Editing a nanobody against the polyketide synthase PpsA

The starting design was a nanobody (VHH) of 119 residues, set against a largely helical patch of phthiocerol/phenolphthiocerol synthesis polyketide synthase type I PpsA from Actinomycetes. The target sequence may represent a single domain. All structures and binding effects described here were computed, not measured.

Target: MQTVTASEAQAWLVEKLAVRLEVEASEIDVERYFDEFDLDSTEALILAGELEKWLGFELEATALWYHPTVAALSEHIAEESANHVAAA

Starting nanobody: QVQLVESGGGLVQAGGTLKLSCAASGSTSGILEMAWYRQAPGKQRELVASIRKLLGIEYADSVKGRFTISKDNAENTLYLRMNSLKPEDTAVYYCKALRRGGDYLYDYWGQGTQVTVSS

This is the structural model for those sequences.
Amino acid sequence: MQTVTASEAQAWLVEKLAVRLEVEASEIDVERYFDEFDLDSTEALILAGELEKWLGFELEATALWYHPTVAALSEHIAEESANHVAAA
Amino acid sequence: QVQLVESGGGLVQAGGTLKLSCAASGSTSGILEMAWYRQAPGKQRELVASIRKLLGIEYADSVKGRFTISKDNAENTLYLRMNSLKPEDTAVYYCKALRRGGDYLYDYWGQGTQVTVSS
Repeated sequence: MQTVTASEAQAWLVEKLAVRLEVEASEIDVERYFDEFDLDSTEALILAGELEKWLGFELEATALWYHPTVAALSEHIAEESANHVAAA
Repeated sequence: QVQLVESGGGLVQAGGTLKLSCAASGSTSGILEMAWYRQAPGKQRELVASIRKLLGIEYADSVKGRFTISKDNAENTLYLRMNSLKPEDTAVYYCKALRRGGDYLYDYWGQGTQVTVSS
């Protein structure tokens, strides 16, 4: 298992959001708050599950409260990924 | 394929505290949400509190500030700490899990645990 970088997490999130919103990846503003995207809550929850499956570890349930943009969450993911590997 | 077993209900005086537990077993990978619902006699089942992956925690207005939902991921156990209980909190409390299996979402429910708050 390799660590996930912020750049990799951001690319993943941008791609998945673009697909689900049916827009181009370049239209995803990584500094926009997640609740400002037009994504219904079921789709968001499915995406959250897919993210953790891709990461291979769980994030805290309140992660989007404290990291509410693609950019902020990507940085948090990179930090948690490094901590997860160090603890292994 | 998910089994949910509630415990911790009982009779308590108004102002009292109870802690409910819900142990999840079986195919627990893929659970996206766990929640507590309650149903009083003659009323519809209502959401009390939920935990959703990354999306956070939600409480019904009637329990905000009094109830706290939490989850122990290592033990796959959901908790509901209920403080300042009122007679109107009297209900059967149900644990619910939402699980993704392939392209489908599945709801699983526990058997319920009775909470009775005397005035």

Residues are numbered sequentially along each chain, not by an antibody scheme. In the binder's CDR2, Lys53 formed salt bridges with target Glu52 and Glu58, Leu54 and Leu55 lay against mostly nonpolar surface, and the backbone from Leu54 to Gly56 hydrogen-bonded to that of target Ala61. Binder Leu32 in CDR1 covered target Leu45 and Ile46, framework Asn73 hydrogen-bonded to target Glu58, and Arg100 in CDR3 paired with target Glu50. Each trial edited the working design, the best binder so far, and was compared with it.

The first trial was Ile51Val, at a CDR2 residue that only grazed target Ala61. The edit was predicted to stabilize the complex and was carried forward. Valine grazed Ala61 just as isoleucine had, so the contacts did not explain the gain.

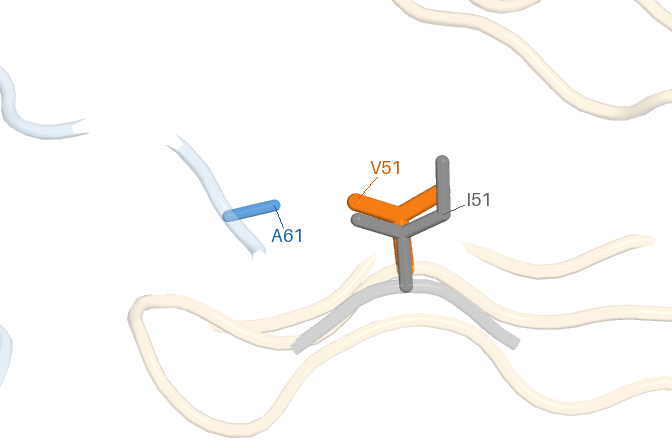
Ile51Val beside target Ala61, with the old side chain gray, the new one orange and target residues blue. Throughout, dashed lines are the polar contacts of just the one model drawn; the description keeps to bonds found in a majority of the models.

Trial 2 combined Leu54Tyr and Ile57Thr in CDR2. Leu54 nestled among target Ala48, Leu59 and Leu64, with backbone hydrogen bonds to Ala61 and Leu64, while Ile57 brushed target Trp65. Predicted affinity was far lower, and the pair was discarded. No reliable binding arrangement emerged. Tyrosine may have been too large for the leucine's niche, although the threonine could also have contributed.

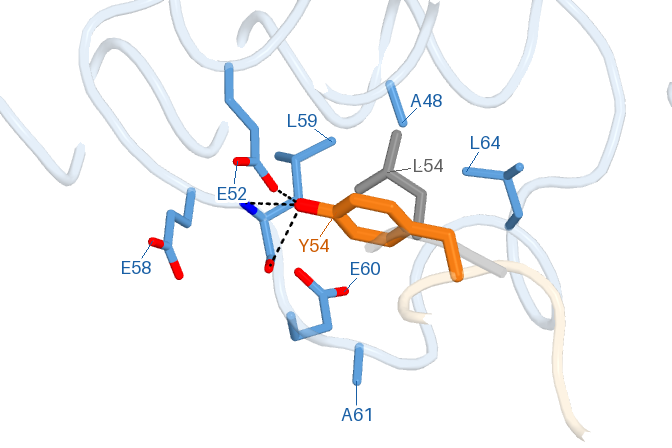
Leu54Tyr among target Ala48, Leu59, Ala61 and Leu64.

Trial 3 made Lys53Val, replacing the lysine that lay against target Glu52 and paired with both Glu52 and Glu58. This was predicted to be very harmful, and lysine stayed. The variant could not be placed with confidence, probably because a short, uncharged side chain offered the glutamates nothing.

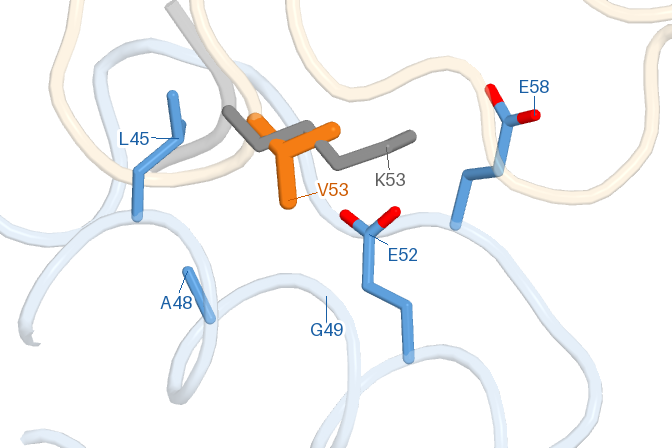
Lys53Val near target Glu52 and Glu58.

Trial 4 returned to the leucine held by target Ala48, Leu59 and Leu64, with Leu54Asn. The edit was predicted to destabilize the complex greatly and was dropped. The model found no convincing placement. Asparagine is close to leucine in size, but its polar amide was presumably costly to bury among hydrocarbon side chains.

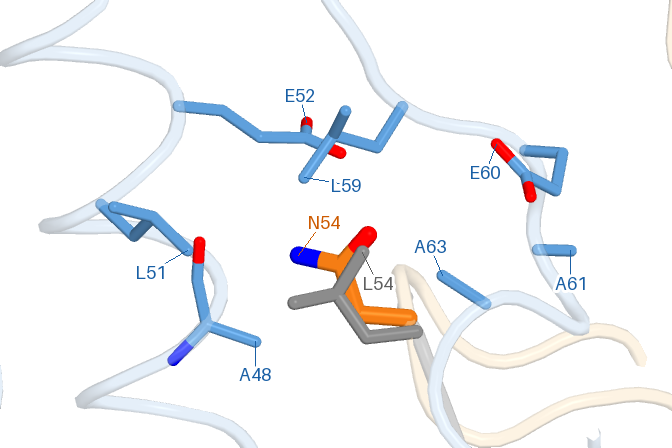
Leu54Asn, superimposed on the earlier pose, with target Ala48, Leu59 and Ala61.

Trial 5 paired Lys53Phe with Gly56Leu. The lysine served target Glu52 and Glu58, and the glycine made a backbone hydrogen bond with target Ala61. Predicted affinity fell steeply, and neither edit was kept. The binding mode became uncertain. Losing the charge might have been enough, but a side chain at position 56 could also have strained the loop.

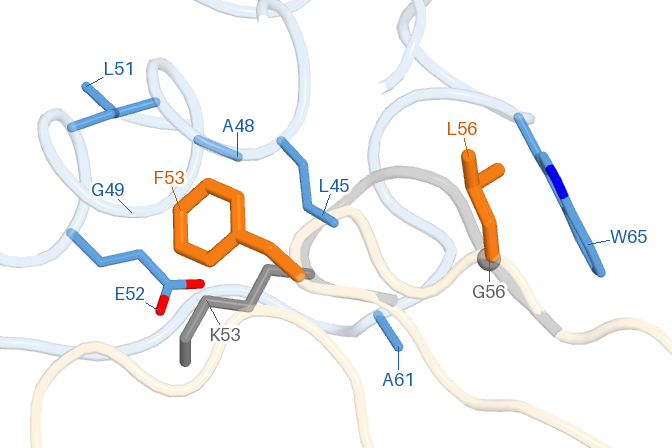
Lys53Phe and Gly56Leu, superimposed on the earlier pose, with target Glu52, Ala61 and Trp65.

Trial 6 tried Lys53Ser and Gly56Pro at the same partners of the target's glutamates and Ala61. The pair was predicted to be severely harmful and was set aside. Again no dependable arrangement appeared. Serine carries no charge, and proline restricts the backbone and lacks an amide hydrogen, so either could have been responsible.

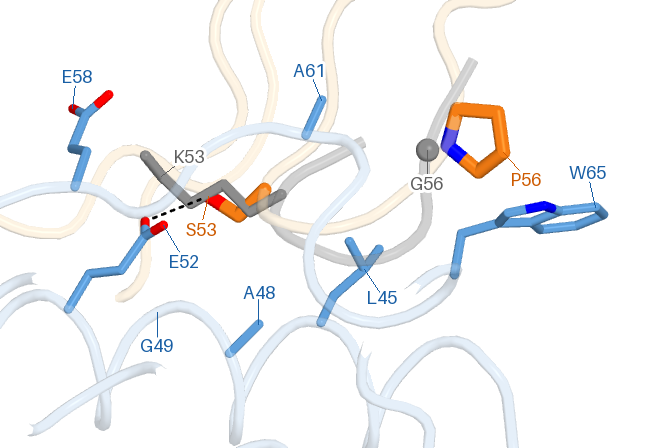
Lys53Ser and Gly56Pro near target Glu52, Glu58 and Ala61.

Trial 7 combined Leu55Ala and Arg100Lys. Leu55 rested on target Ala44 and Leu45, its backbone hydrogen-bonded to Ala61 and Trp65. Arg100 touched target Ile46 and paired with Glu50, but also lay near the like charge of target Arg20. Predicted affinity was lower, so the working design stood. Ala55 kept the hydrogen bonds but lost the nonpolar contacts, while Lys100 retained only the contact with Ile46. Either the lost packing or the lost salt bridge could explain the decline.

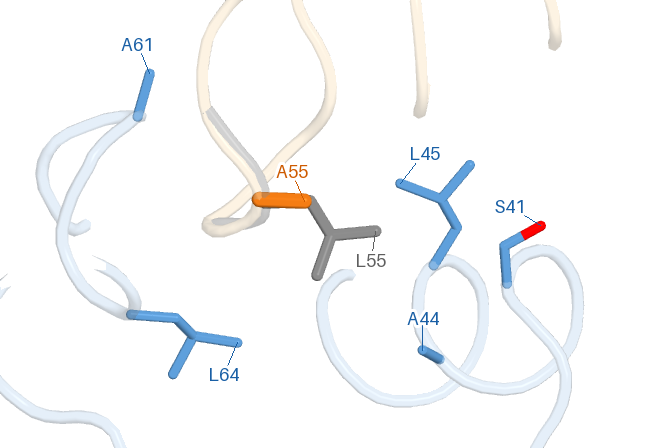
Leu55Ala near target Ala44, Leu45 and Ala61.

Trial 8 made Arg52Pro in CDR2, where the arginine leaned on target Leu45. The edit was predicted to destabilize the complex strongly and was rejected. Proline made only glancing contact with target Leu45 and Ala61, and binder Leu54 lost its backbone hydrogen bond to Ala61. The rigid ring had probably distorted the loop.

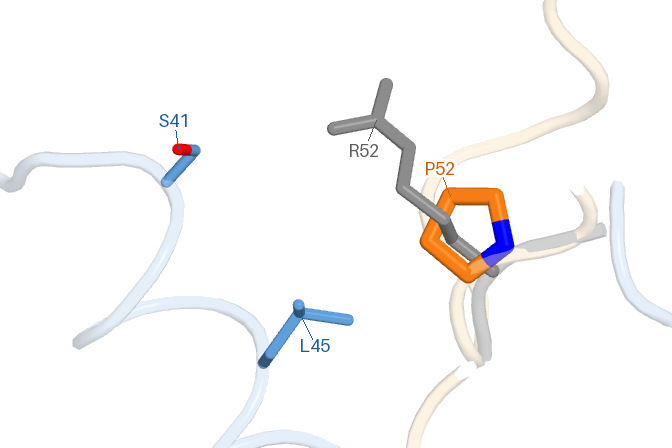
Arg52Pro near target Ser41 and Leu45.

Trial 9 joined Ile57Phe with Arg100Ser. The isoleucine scarcely reached target Trp65, and the arginine sat by target Ile46, Glu50 and Arg20. Predicted affinity was higher, and both edits entered the working design. Phe57 lay against target Thr62 and Trp65, Ser100 made no lasting target contact, and binder Asn73 no longer rested against target Glu58. Aromatic packing and relief of repulsion from Arg20 were both plausible causes, but were not separated. The salt bridge to Glu50 appeared dispensable here.

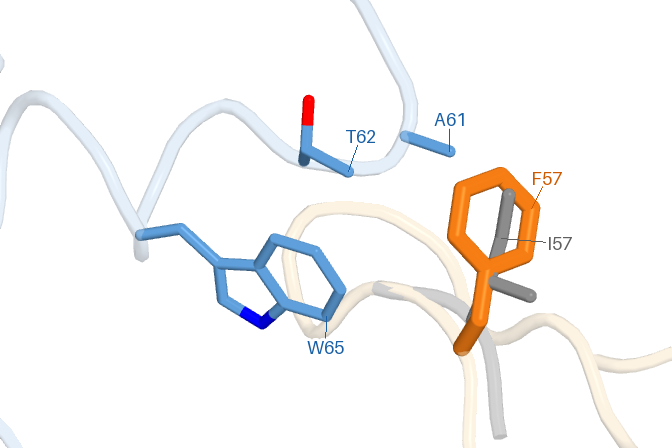
Ile57Phe beside target Ala61, Thr62 and Trp65.

Trial 10 was Leu55Pro. The leucine now touched target Leu45 and still made backbone hydrogen bonds to Ala61 and Trp65. Proline was predicted to be very harmful and was not adopted. The model could not settle on a complex. Whereas alanine had preserved the backbone bonds, proline probably disrupted the geometry they needed.

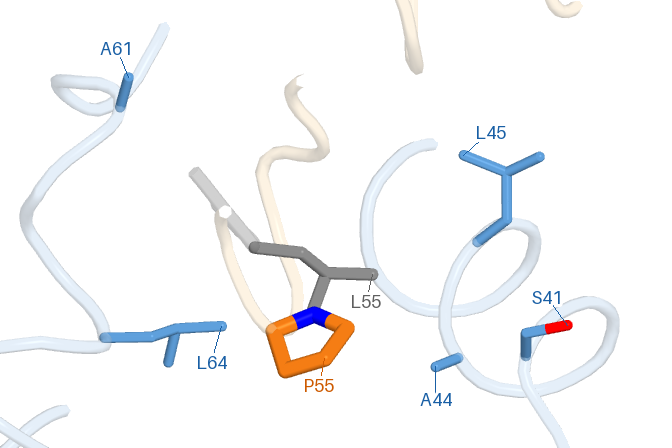
Leu55Pro near target Leu45, Ala61 and Leu64.

Trial 11 made Leu54Ile, exchanging the residue among target Ala48, Leu59 and Leu64 for its isomer. This was predicted to destabilize the complex, and leucine remained. Isoleucine lost the side-chain contact with Leu64 and the backbone bond to Ala61. Binder Phe57 gained contact with target Ala61, while binder Lys53 no longer lay against target Glu52. Branching nearer the backbone seemed to fit poorly, suggesting that shape mattered as well as hydrophobicity.

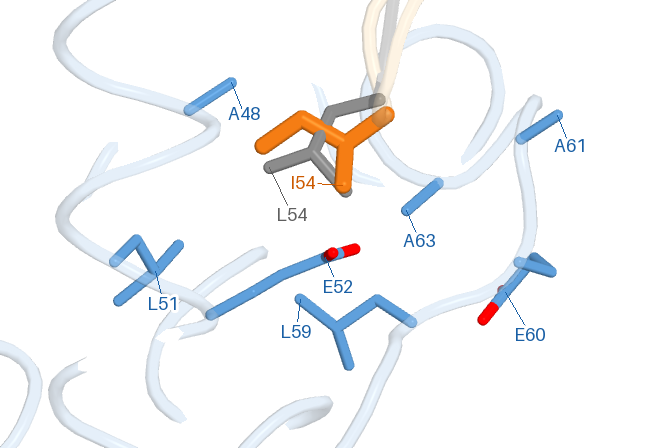
Leu54Ile among target Ala48, Leu59 and Ala61.

Trial 12 combined Arg52Ile and Lys53Leu, replacing the residues that met target Leu45 and the glutamate pair, respectively. Predicted affinity was much lower, and both were discarded. The nanobody bound in a different pose, with Ile52 on target Leu45 and Leu53 among target Ala48, Leu59, Ala61 and Leu64. Leu53 had taken over much of the niche of binder Leu54, perhaps because no salt bridges held the loop in register.

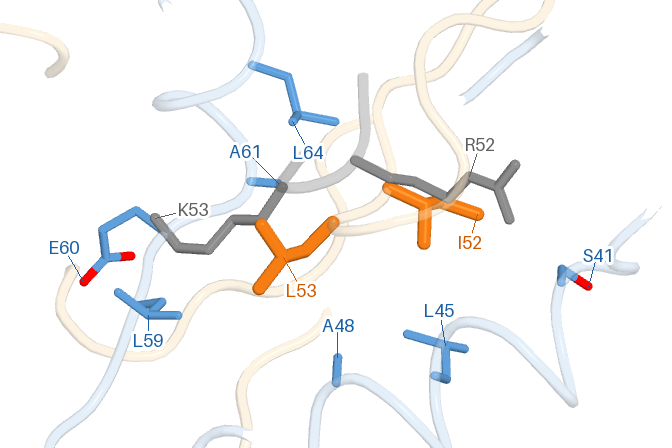
Arg52Ile and Lys53Leu, with the old binder superimposed on the new pose, near target Leu45, Ala48, Leu59 and Leu64.

Trial 13 made Leu32Tyr and Lys53Tyr. Leu32 covered target Leu45 and Ile46, and Lys53 bridged target Glu52 and Glu58. The pair was predicted to destabilize the complex severely and was dropped. No trustworthy placement was found. Since every replacement of Lys53 had removed its charge and fared badly, the effect of Tyr32 could not be judged.

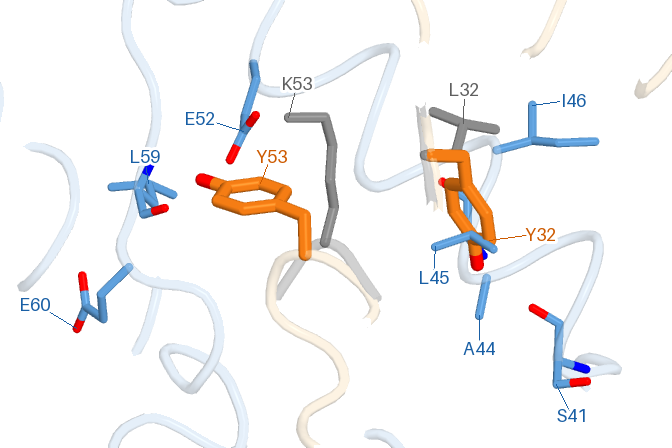
Leu32Tyr and Lys53Tyr, superimposed on the earlier pose, with target Leu45, Ile46 and Glu52.

Trial 14 paired Leu32Met, over target Leu45 and Ile46, with Val51Asn, at the fringe of target Ala61. Together they were predicted to be highly harmful, and neither was retained. The binder's position was left unresolved. Position 51 usually points into a nanobody's core, so asparagine may have unsettled CDR2, though flexible methionine might also have fitted less well.

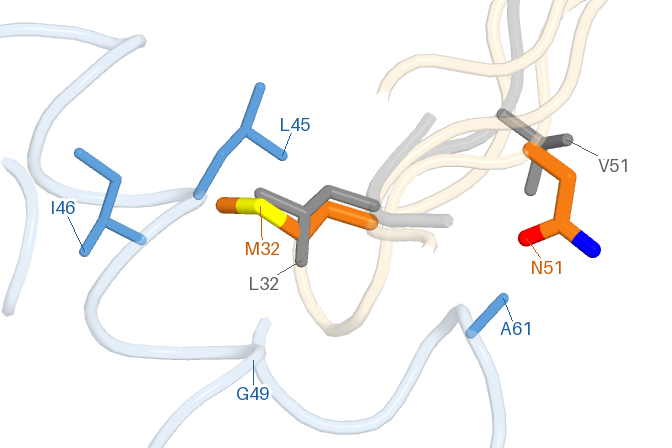
Leu32Met and Val51Asn with target Leu45, Ile46 and Ala61.

Trial 15 tested Gly56Leu alone, at the glycine bonded to the backbone of target Ala61. Predicted affinity dropped sharply, so glycine stayed. The complex could not be modelled confidently, even with Lys53 intact. The turn probably required backbone angles or close quarters that suit glycine, consistent with both earlier trials at this position.

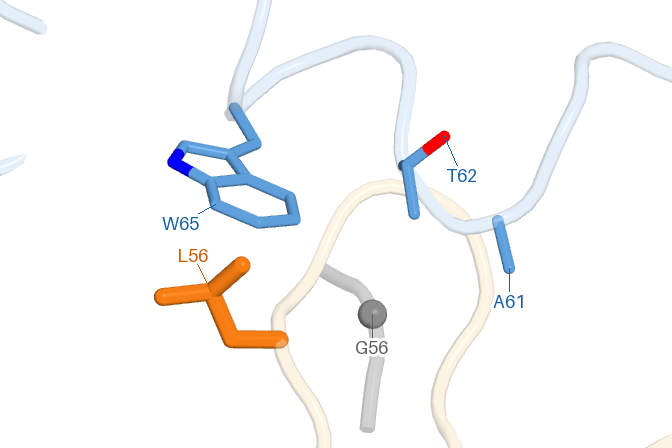
Gly56Leu near target Ala61, Thr62 and Trp65.

Trial 16 made Phe57Asp, replacing the ring that lay against target Thr62 and Trp65. This was predicted to be very harmful, and phenylalanine was kept. No credible binding mode remained. Both isoleucine and phenylalanine had been accommodated, so the site probably preferred a nonpolar group to a charge beside an already acidic surface.

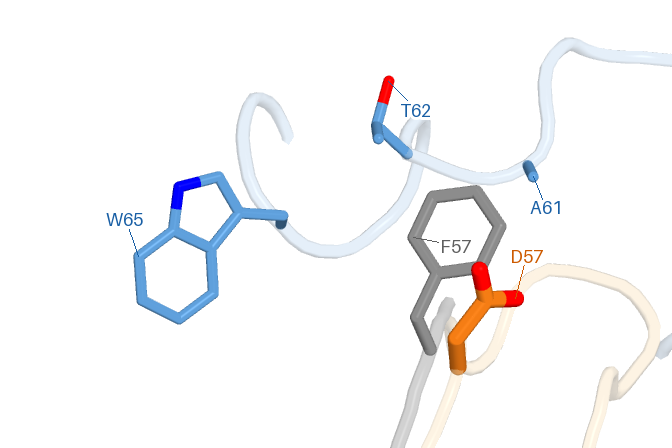
Phe57Asp beside target Thr62 and Trp65.

Trial 17 was Leu105Arg in CDR3, where the leucine contacted target Ile46. The edit was predicted to destabilize the complex greatly and was rejected. Arginine left Ile46 to touch and hydrogen-bond with target Thr42. An exposed hydrogen bond apparently could not repay the lost hydrophobic contact.

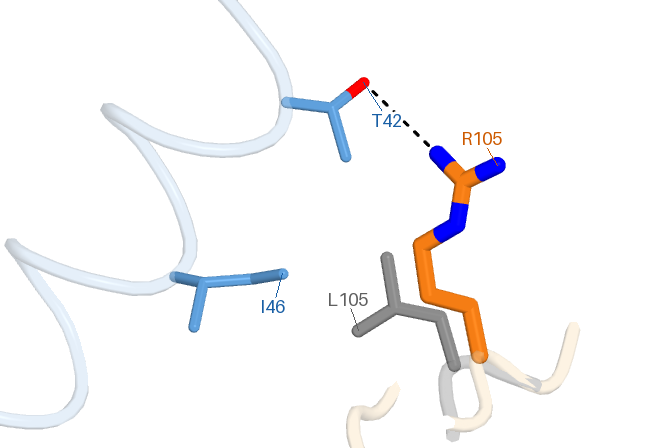
Leu105Arg near target Thr42 and Ile46.

The best design overall came from trial 9 and carried Ile51Val, Ile57Phe and Arg100Ser. Its predicted affinity was far higher than that of the starting design, and its interface was modelled with moderate confidence.

Final nanobody: QVQLVESGGGLVQAGGTLKLSCAASGSTSGILEMAWYRQAPGKQRELVASVRKLLGFEYADSVKGRFTISKDNAENTLYLRMNSLKPEDTAVYYCKALRSGGDYLYDYWGQGTQVTVSS

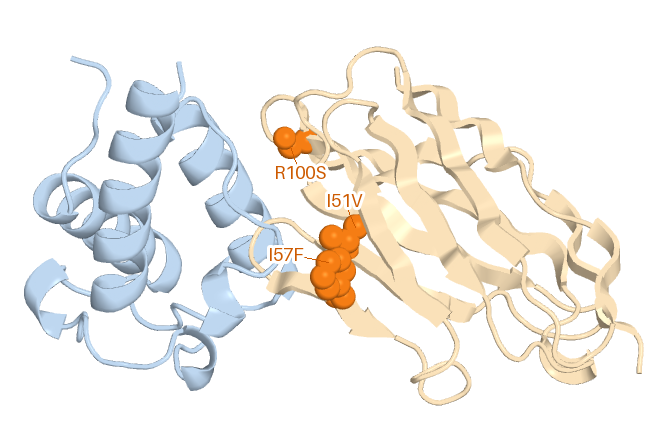
The final complex, with the target pale blue, the binder pale orange and side chains that differ from the start as orange spheres.

The predictions favored an interface carried by CDR2: a positive lysine at binder position 53 for target Glu52 and Glu58, leucine at 54 for the niche formed by target Ala48, Leu59 and Leu64, and glycine at 56, with the loop's backbone free to bond to target Ala61. Around this center, the best design used Leu32, Arg52, Leu55 and Leu105 to cover target Leu45 and Ile46, and a large nonpolar residue, Phe57, against target Thr62 and Trp65. Valine was preferred to isoleucine at 51, and position 100 needed no charge when Phe57 was present. The predictions argued against proline in CDR2, removing the charge at 53, changing the shape at 54, adding bulk at 56, and placing polar or charged side chains at 54, 57 or 105.